Let's begin with the surface that the binder covers. It belongs to a rhodanese-related sulfurtransferase from an unclassified Bradyrhizobium, and it consists of a largely nonpolar helix face, the strands beside it, and a rim of loops rich in charged residues. The binder is a 67-residue minibinder with two helices. Every structure and binding effect here is a computed estimate that experiments would have to confirm.

Here is the target: MPPVRSMTGRGPPTDEMPMRDQCEPLKALQEWYASQCDGRWEHHHGIKIGTLDNPGWTLQVDLSATGLAERPFREVKVQGDDDGDWCHCRVRGKIFEAFCGPGHLGDVISIFLAWAIAAAREVQH

And here is the starting binder: NRKEEIMMLMMRIMLLQTLIGITEQQIDQANQQGDRERADKLRNKLIELAEELAATTIIYRMKRASQ

The binder's second helix makes most of the contacts. Its Leu46, Ile47, Ala50, Ala54 and Ile58 lie along the target helix, while its Ile59 and Met62 reach the strands. At the other end of the interface, the binder's first helix meets the target's tail around Arg121.

Our first step makes two mutations in the binder's second helix, Ala39Glu and Ile59Leu, and the result is a predicted gain. Alanine at 39 rests against target Val123, whereas glutamate finds no lasting partner in this model. Leucine at 59 keeps isoleucine's contact with target Val78, with its branch one carbon farther from the backbone. Elsewhere, binder Lys63 meets target Asp81, and binder Arg43 is no longer close to the like-charged target Arg71, although binder Asn31 loses two hydrogen bonds. Leucine may suit the helix better, and reduced repulsion may help, but we cannot credit either mutation alone. Both are carried forward.

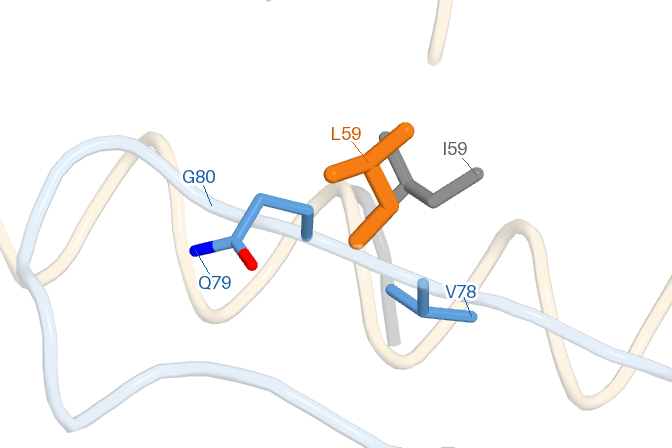
Ile59Leu is shown with the old side chain in gray, the new one in orange, and target Val78, Gln79 and Gly80 in blue. Each close-up shows one of several predicted models, with close polar atoms joined by dashes; the description keeps to bonds found in a majority of the models.

Next come Met62Tyr and Ser66Arg, near the end of the same helix, and together they give a large predicted loss. Methionine threads among target Val78, Gly80, Asp85, Trp86 and His104, while serine only grazes Asp81 and Asp82. The variant cannot be placed reliably on the target, so we have no new contacts to read. A rigid ring may not fit where a flexible chain does, though the arginine could also be responsible.

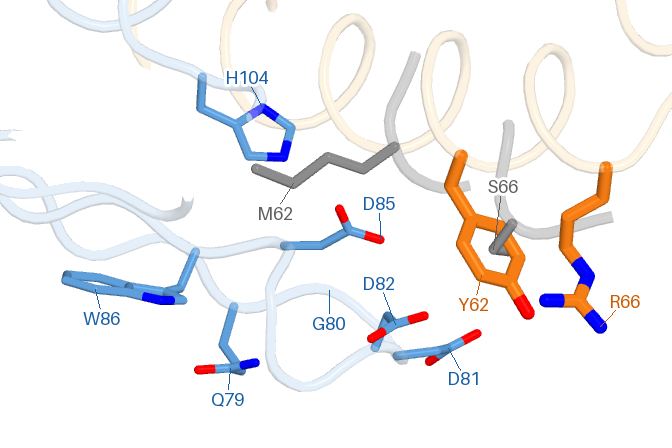
Met62Tyr and Ser66Arg appear with target Gly80, Asp81, Asp82, Asp85, Trp86 and His104.

Now take Arg43His with Leu59Gln. Against the best design so far, this is a large predicted loss. Binder Arg43 hydrogen bonds to the backbone of target Arg121 and leans on Glu122, and binder Leu59 covers target Val78. After the mutations, the binding arrangement is uncertain. Putting a polar amide against valine is a plausible cost, but we cannot separate it from the histidine's effect.

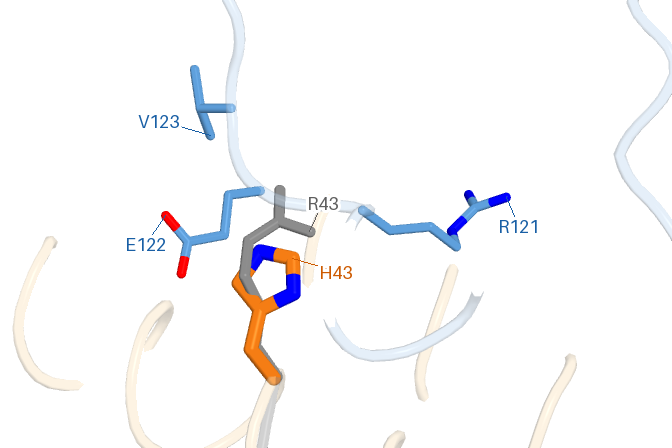
Arg43His, overlaid on the earlier design's pose, is seen beside target Arg121, Glu122 and Val123.

What about Leu59Met on its own? The predicted loss is again large. Methionine is nonpolar, like the leucine that touches target Val78, yet no trustworthy complex emerges. This suggests that a greasy side chain is insufficient here, and that leucine's shorter, branched shape matters.

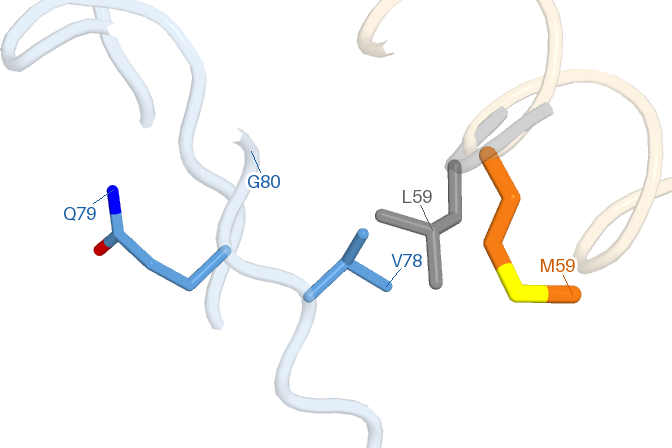
Leu59Met is drawn next to target Val78, Gln79 and Gly80.

At the same position, Leu59Phe also brings a large predicted loss. Leucine's contact with target Val78 gives way to a model with no dependable placement. The aromatic ring may be too bulky to sit between the binder helix and the target strand, and leucine stays.

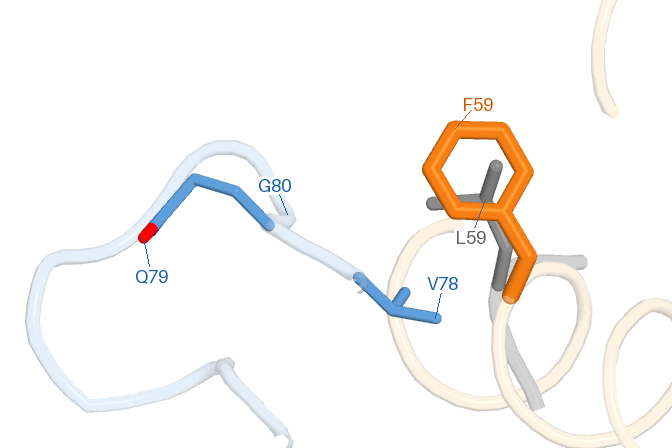
Target Val78, Gln79 and Gly80 accompany this view of Leu59Phe.

We return to position 39 with Glu39Tyr and get a predicted loss. Where glutamate has no stable contact, tyrosine brushes target Arg121, Glu122, Val123 and His125 without settling against any of them. Meanwhile, binder Arg43 is again close to target Arg71. Perhaps the acid helps offset this cluster of positive charge, which a neutral ring cannot do.

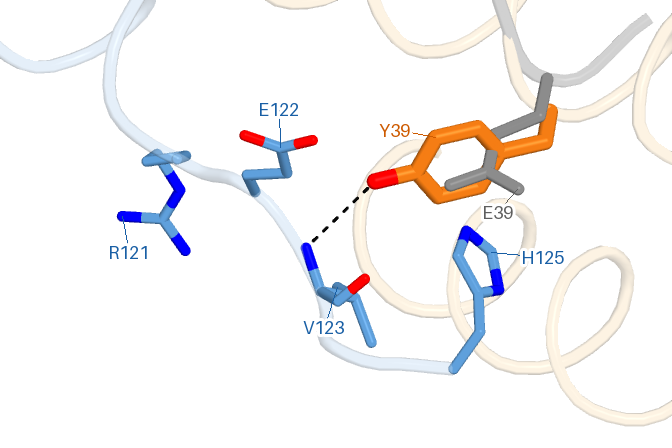
Glu39Tyr is shown with target Arg121, Glu122, Val123 and His125.

The next step, Arg43Val, yields a predicted gain. Valine gives up arginine's hydrogen bond to the backbone of target Arg121 but still touches Glu122. Around it, binder Asp28 gains a salt bridge to target Arg121, and binder Leu46 and Ile47 gain contacts with target Ala118 and Pro72, respectively. A likely reading is that removing a long, positive side chain near two target arginines lets its neighbours settle. Val43 joins Glu39 and Leu59 in the best design so far.

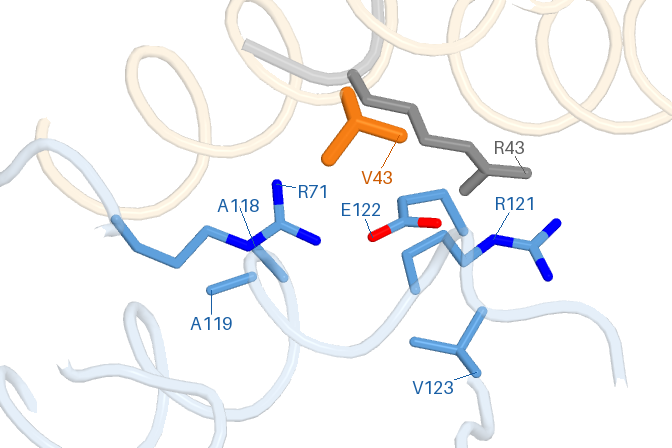
Arg43Val appears among target Arg71, Ala118, Ala119, Arg121, Glu122 and Val123.

In the middle of the second helix, Ala50Leu produces a large predicted loss. Alanine lies just within reach of target Ala114 and Ala118, and leucine makes fuller contact with Ala118. But binder Leu46 loses that same partner, binder Ile47 trades target Pro72 for Arg71, and binder Glu51 stops packing against target Arg74. A new hydrogen bond from binder Asn44 to target Arg71 apparently fails to compensate. The extra bulk seems to improve one contact at the expense of its neighbours.

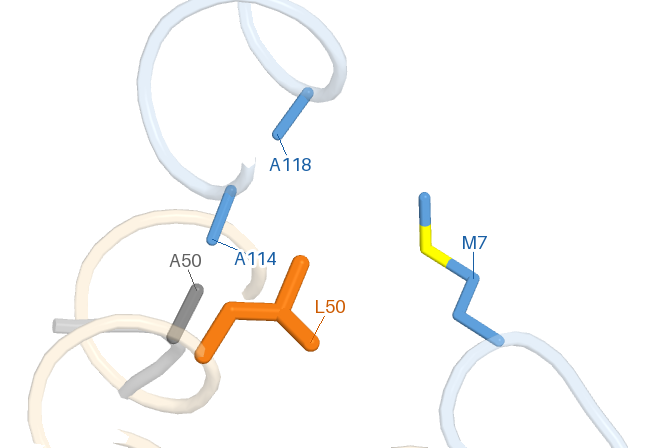
Ala50Leu is drawn with target Met7, Ala114 and Ala118.

Farther along that helix we have Arg61Ala, for which the predicted loss is large. In the best design so far, this arginine only skims target Thr14, so its contacts do not explain why the alanine variant lacks a reliable placement. It does form a salt bridge with target Asp107 in the starting model, which hints that its charge matters near this acidic patch.

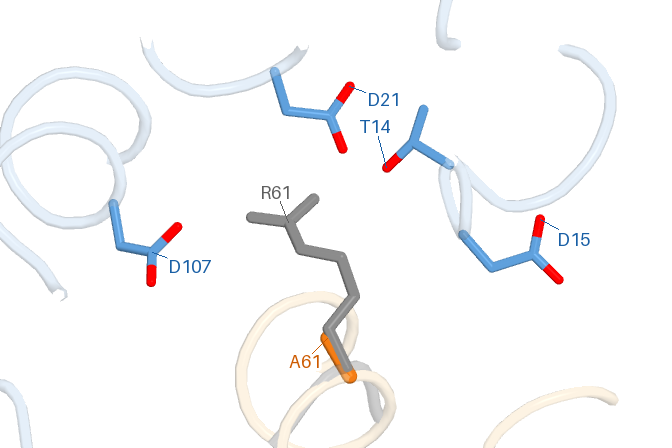
Arg61Ala is superimposed on the earlier design's pose, with target Thr14, Asp15, Asp21 and Asp107.

With Ala54Phe, we see a large predicted loss. The alanine's methyl group sits directly against Ile111 on the target helix, and with phenylalanine the model finds no convincing way to bind. The two helices probably approach too closely here to admit a ring.

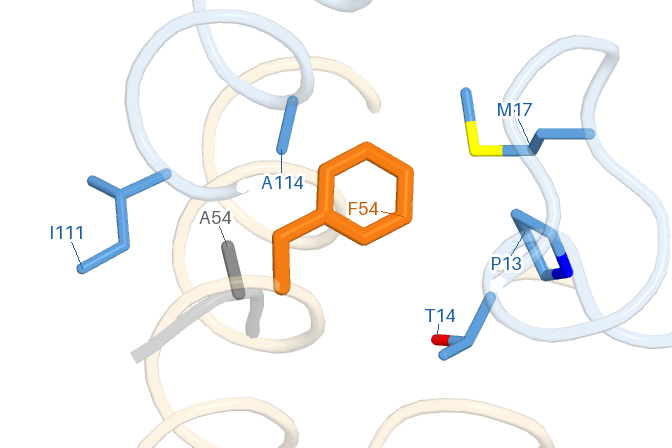
Ala54Phe is seen with target Pro13, Thr14, Met17, Ile111 and Ala114.

Near the binder's end, Arg64Ala leaves predicted binding essentially unchanged. The salt bridge to target Asp15 disappears, and alanine puts nothing in its place. Binder Ile13 and Leu46 also lose touch with target Pro13 and Ala118, respectively. A salt bridge at the rim may be worth little because water competes for both charges. With no gain, Arg64 is retained.

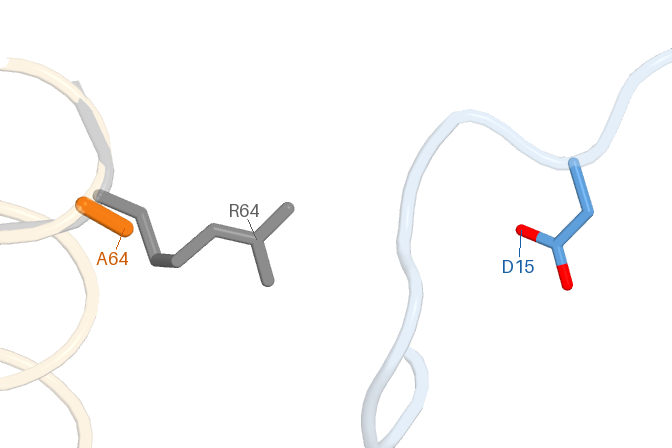
Arg64Ala is shown beside target Asp15.

Now we change both helices, with Gln17Trp in the first and Met62Leu in the second, and a large predicted loss follows. Glutamine lies against target Arg10 and hydrogen bonds to the backbone of Gly11, while methionine occupies the site around target Trp86 and His104. The new complex is too uncertain to interpret. Tryptophan may crowd the loop, or leucine may lack methionine's reach, or both.

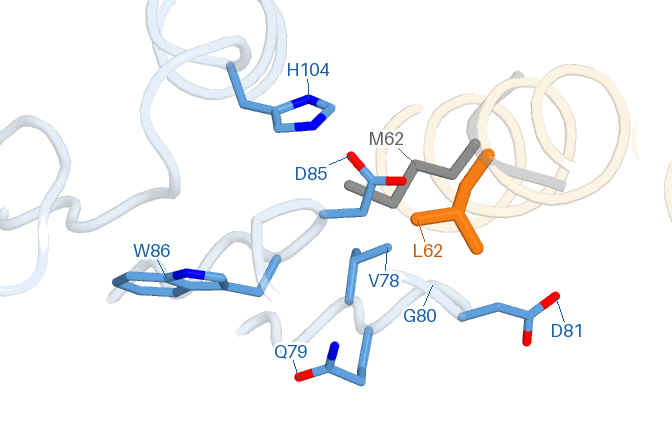
Met62Leu, placed on the earlier design's pose, appears with target Val78, Gly80, Asp85, Trp86 and His104.

Pairing Ala55Lys with Arg61Met likewise leads to a large predicted loss. Both original residues make only light contact, alanine with target Val76 and Val78 and arginine with target Thr14, and the variant has no well-defined position. Lysine would bring a long, charged chain toward two valines, while methionine removes a charge near the target's acids. Either could account for the result.

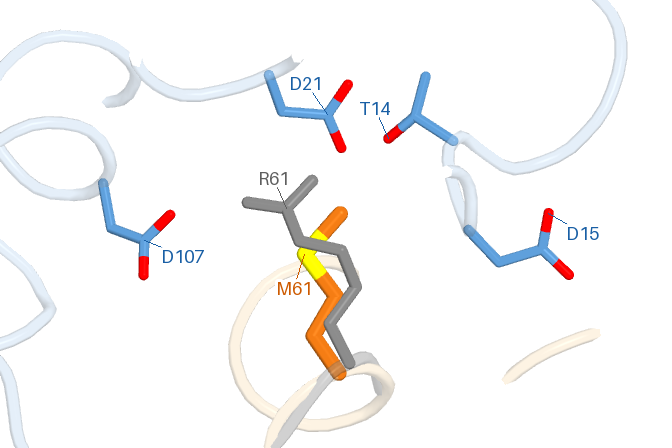
Arg61Met is overlaid on the earlier design's pose near target Thr14, Asp15, Asp21 and Asp107.

Consider Gln17Ser together with Ala55Val. The outcome is a large predicted loss, with no credible bound arrangement. Serine may be too short to reproduce glutamine's hydrogen bond to target Gly11. Valine is bulkier than alanine and less comfortable in a helix, so it may fit poorly opposite target Val76 and Val78. Again, the two effects cannot be separated.

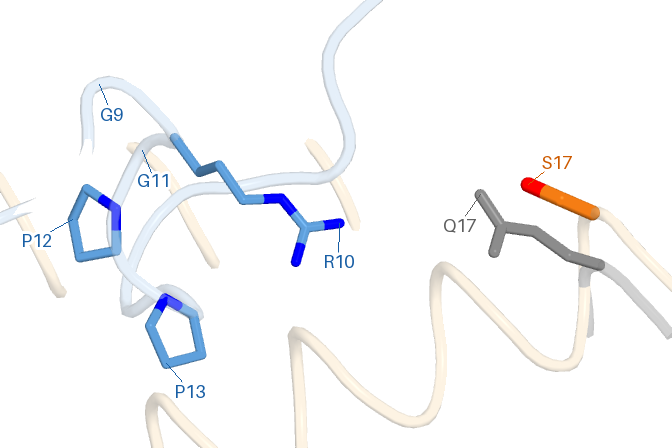
Gln17Ser is drawn alongside target Gly9, Arg10, Gly11, Pro12 and Pro13.

Back on the second helix, Thr57His makes no appreciable difference to predicted binding. Neither side chain holds a contact with the target, although binder Ile13 loses its contact with target Pro13. The position seems to tolerate the swap because it contributes little to the interface, and we keep threonine.

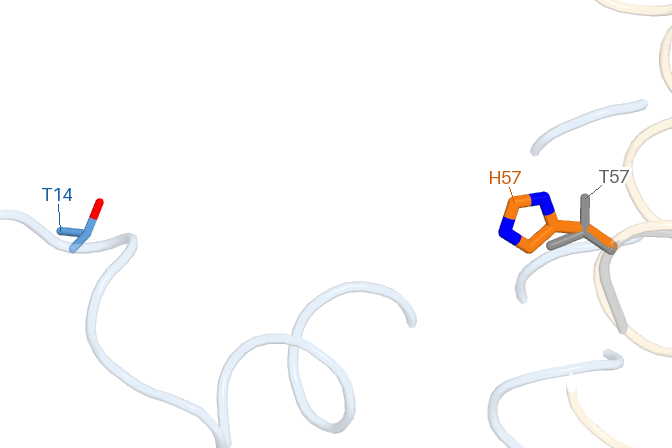
Thr57His appears with target Thr14.

Then comes Glu51Gln, in the middle of that helix, and it gives a predicted gain. Glutamine keeps the contacts with target Phe73 and Arg74 and the hydrogen bond to the Arg74 backbone, while the contact with target Trp115 drops away. Those contacts alone do not explain the gain. One possibility is that a neutral amide is easier to withdraw from water than a charged carboxylate, and it can donate hydrogen bonds as well as accept them. This mutation is kept.

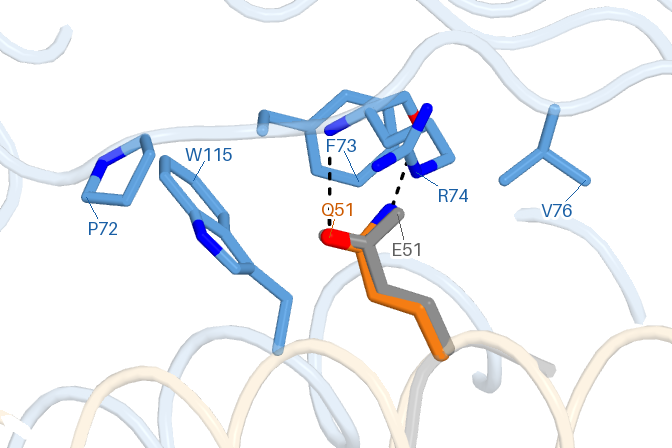
Glu51Gln is shown with target Pro72, Phe73, Arg74, Val76 and Trp115.

The best design of the series therefore carries Ala39Glu, Arg43Val, Glu51Gln and Ile59Leu. It shows a large predicted gain over the start, and its interface is modelled with confidence.

Here is its sequence: NRKEEIMMLMMRIMLLQTLIGITEQQIDQANQQGDREREDKLVNKLIELAQELAATTILYRMKRASQ

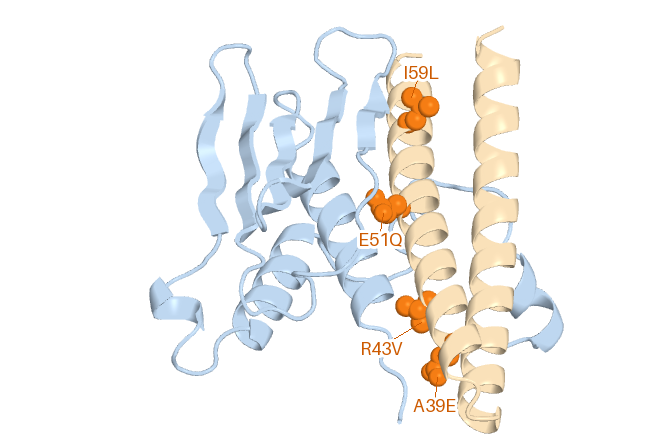
The whole final complex has the target in pale blue and the binder in pale orange, with side chains that differ from the start as orange spheres.

So what does this target want from a binder? The predictions favor a closely fitted nonpolar stripe, with binder Leu46, Ile47 and Ile58 on the target helix and small alanines at 50 and 54. On the strands, they favor binder Leu59 over methionine or phenylalanine against target Val78. They also support keeping binder Met62, Gln17 and Ala55, though those positions change only in paired mutations.

Around that stripe, the predictions favor neutral glutamine at 51 against the backbone of target Arg74, compact valine at 43, and glutamate over tyrosine at 39. Charges are best kept complementary: in the final model, binder Glu24 and Asp28 pair with target Arg121, and binder Arg61 pairs with target Asp107. Binder positions 57 and 64 appear more forgiving. The changes to avoid, on these predictions, are adding bulk where the helices meet, placing positive charge near target Arg71, and removing the binder's arginine at 61.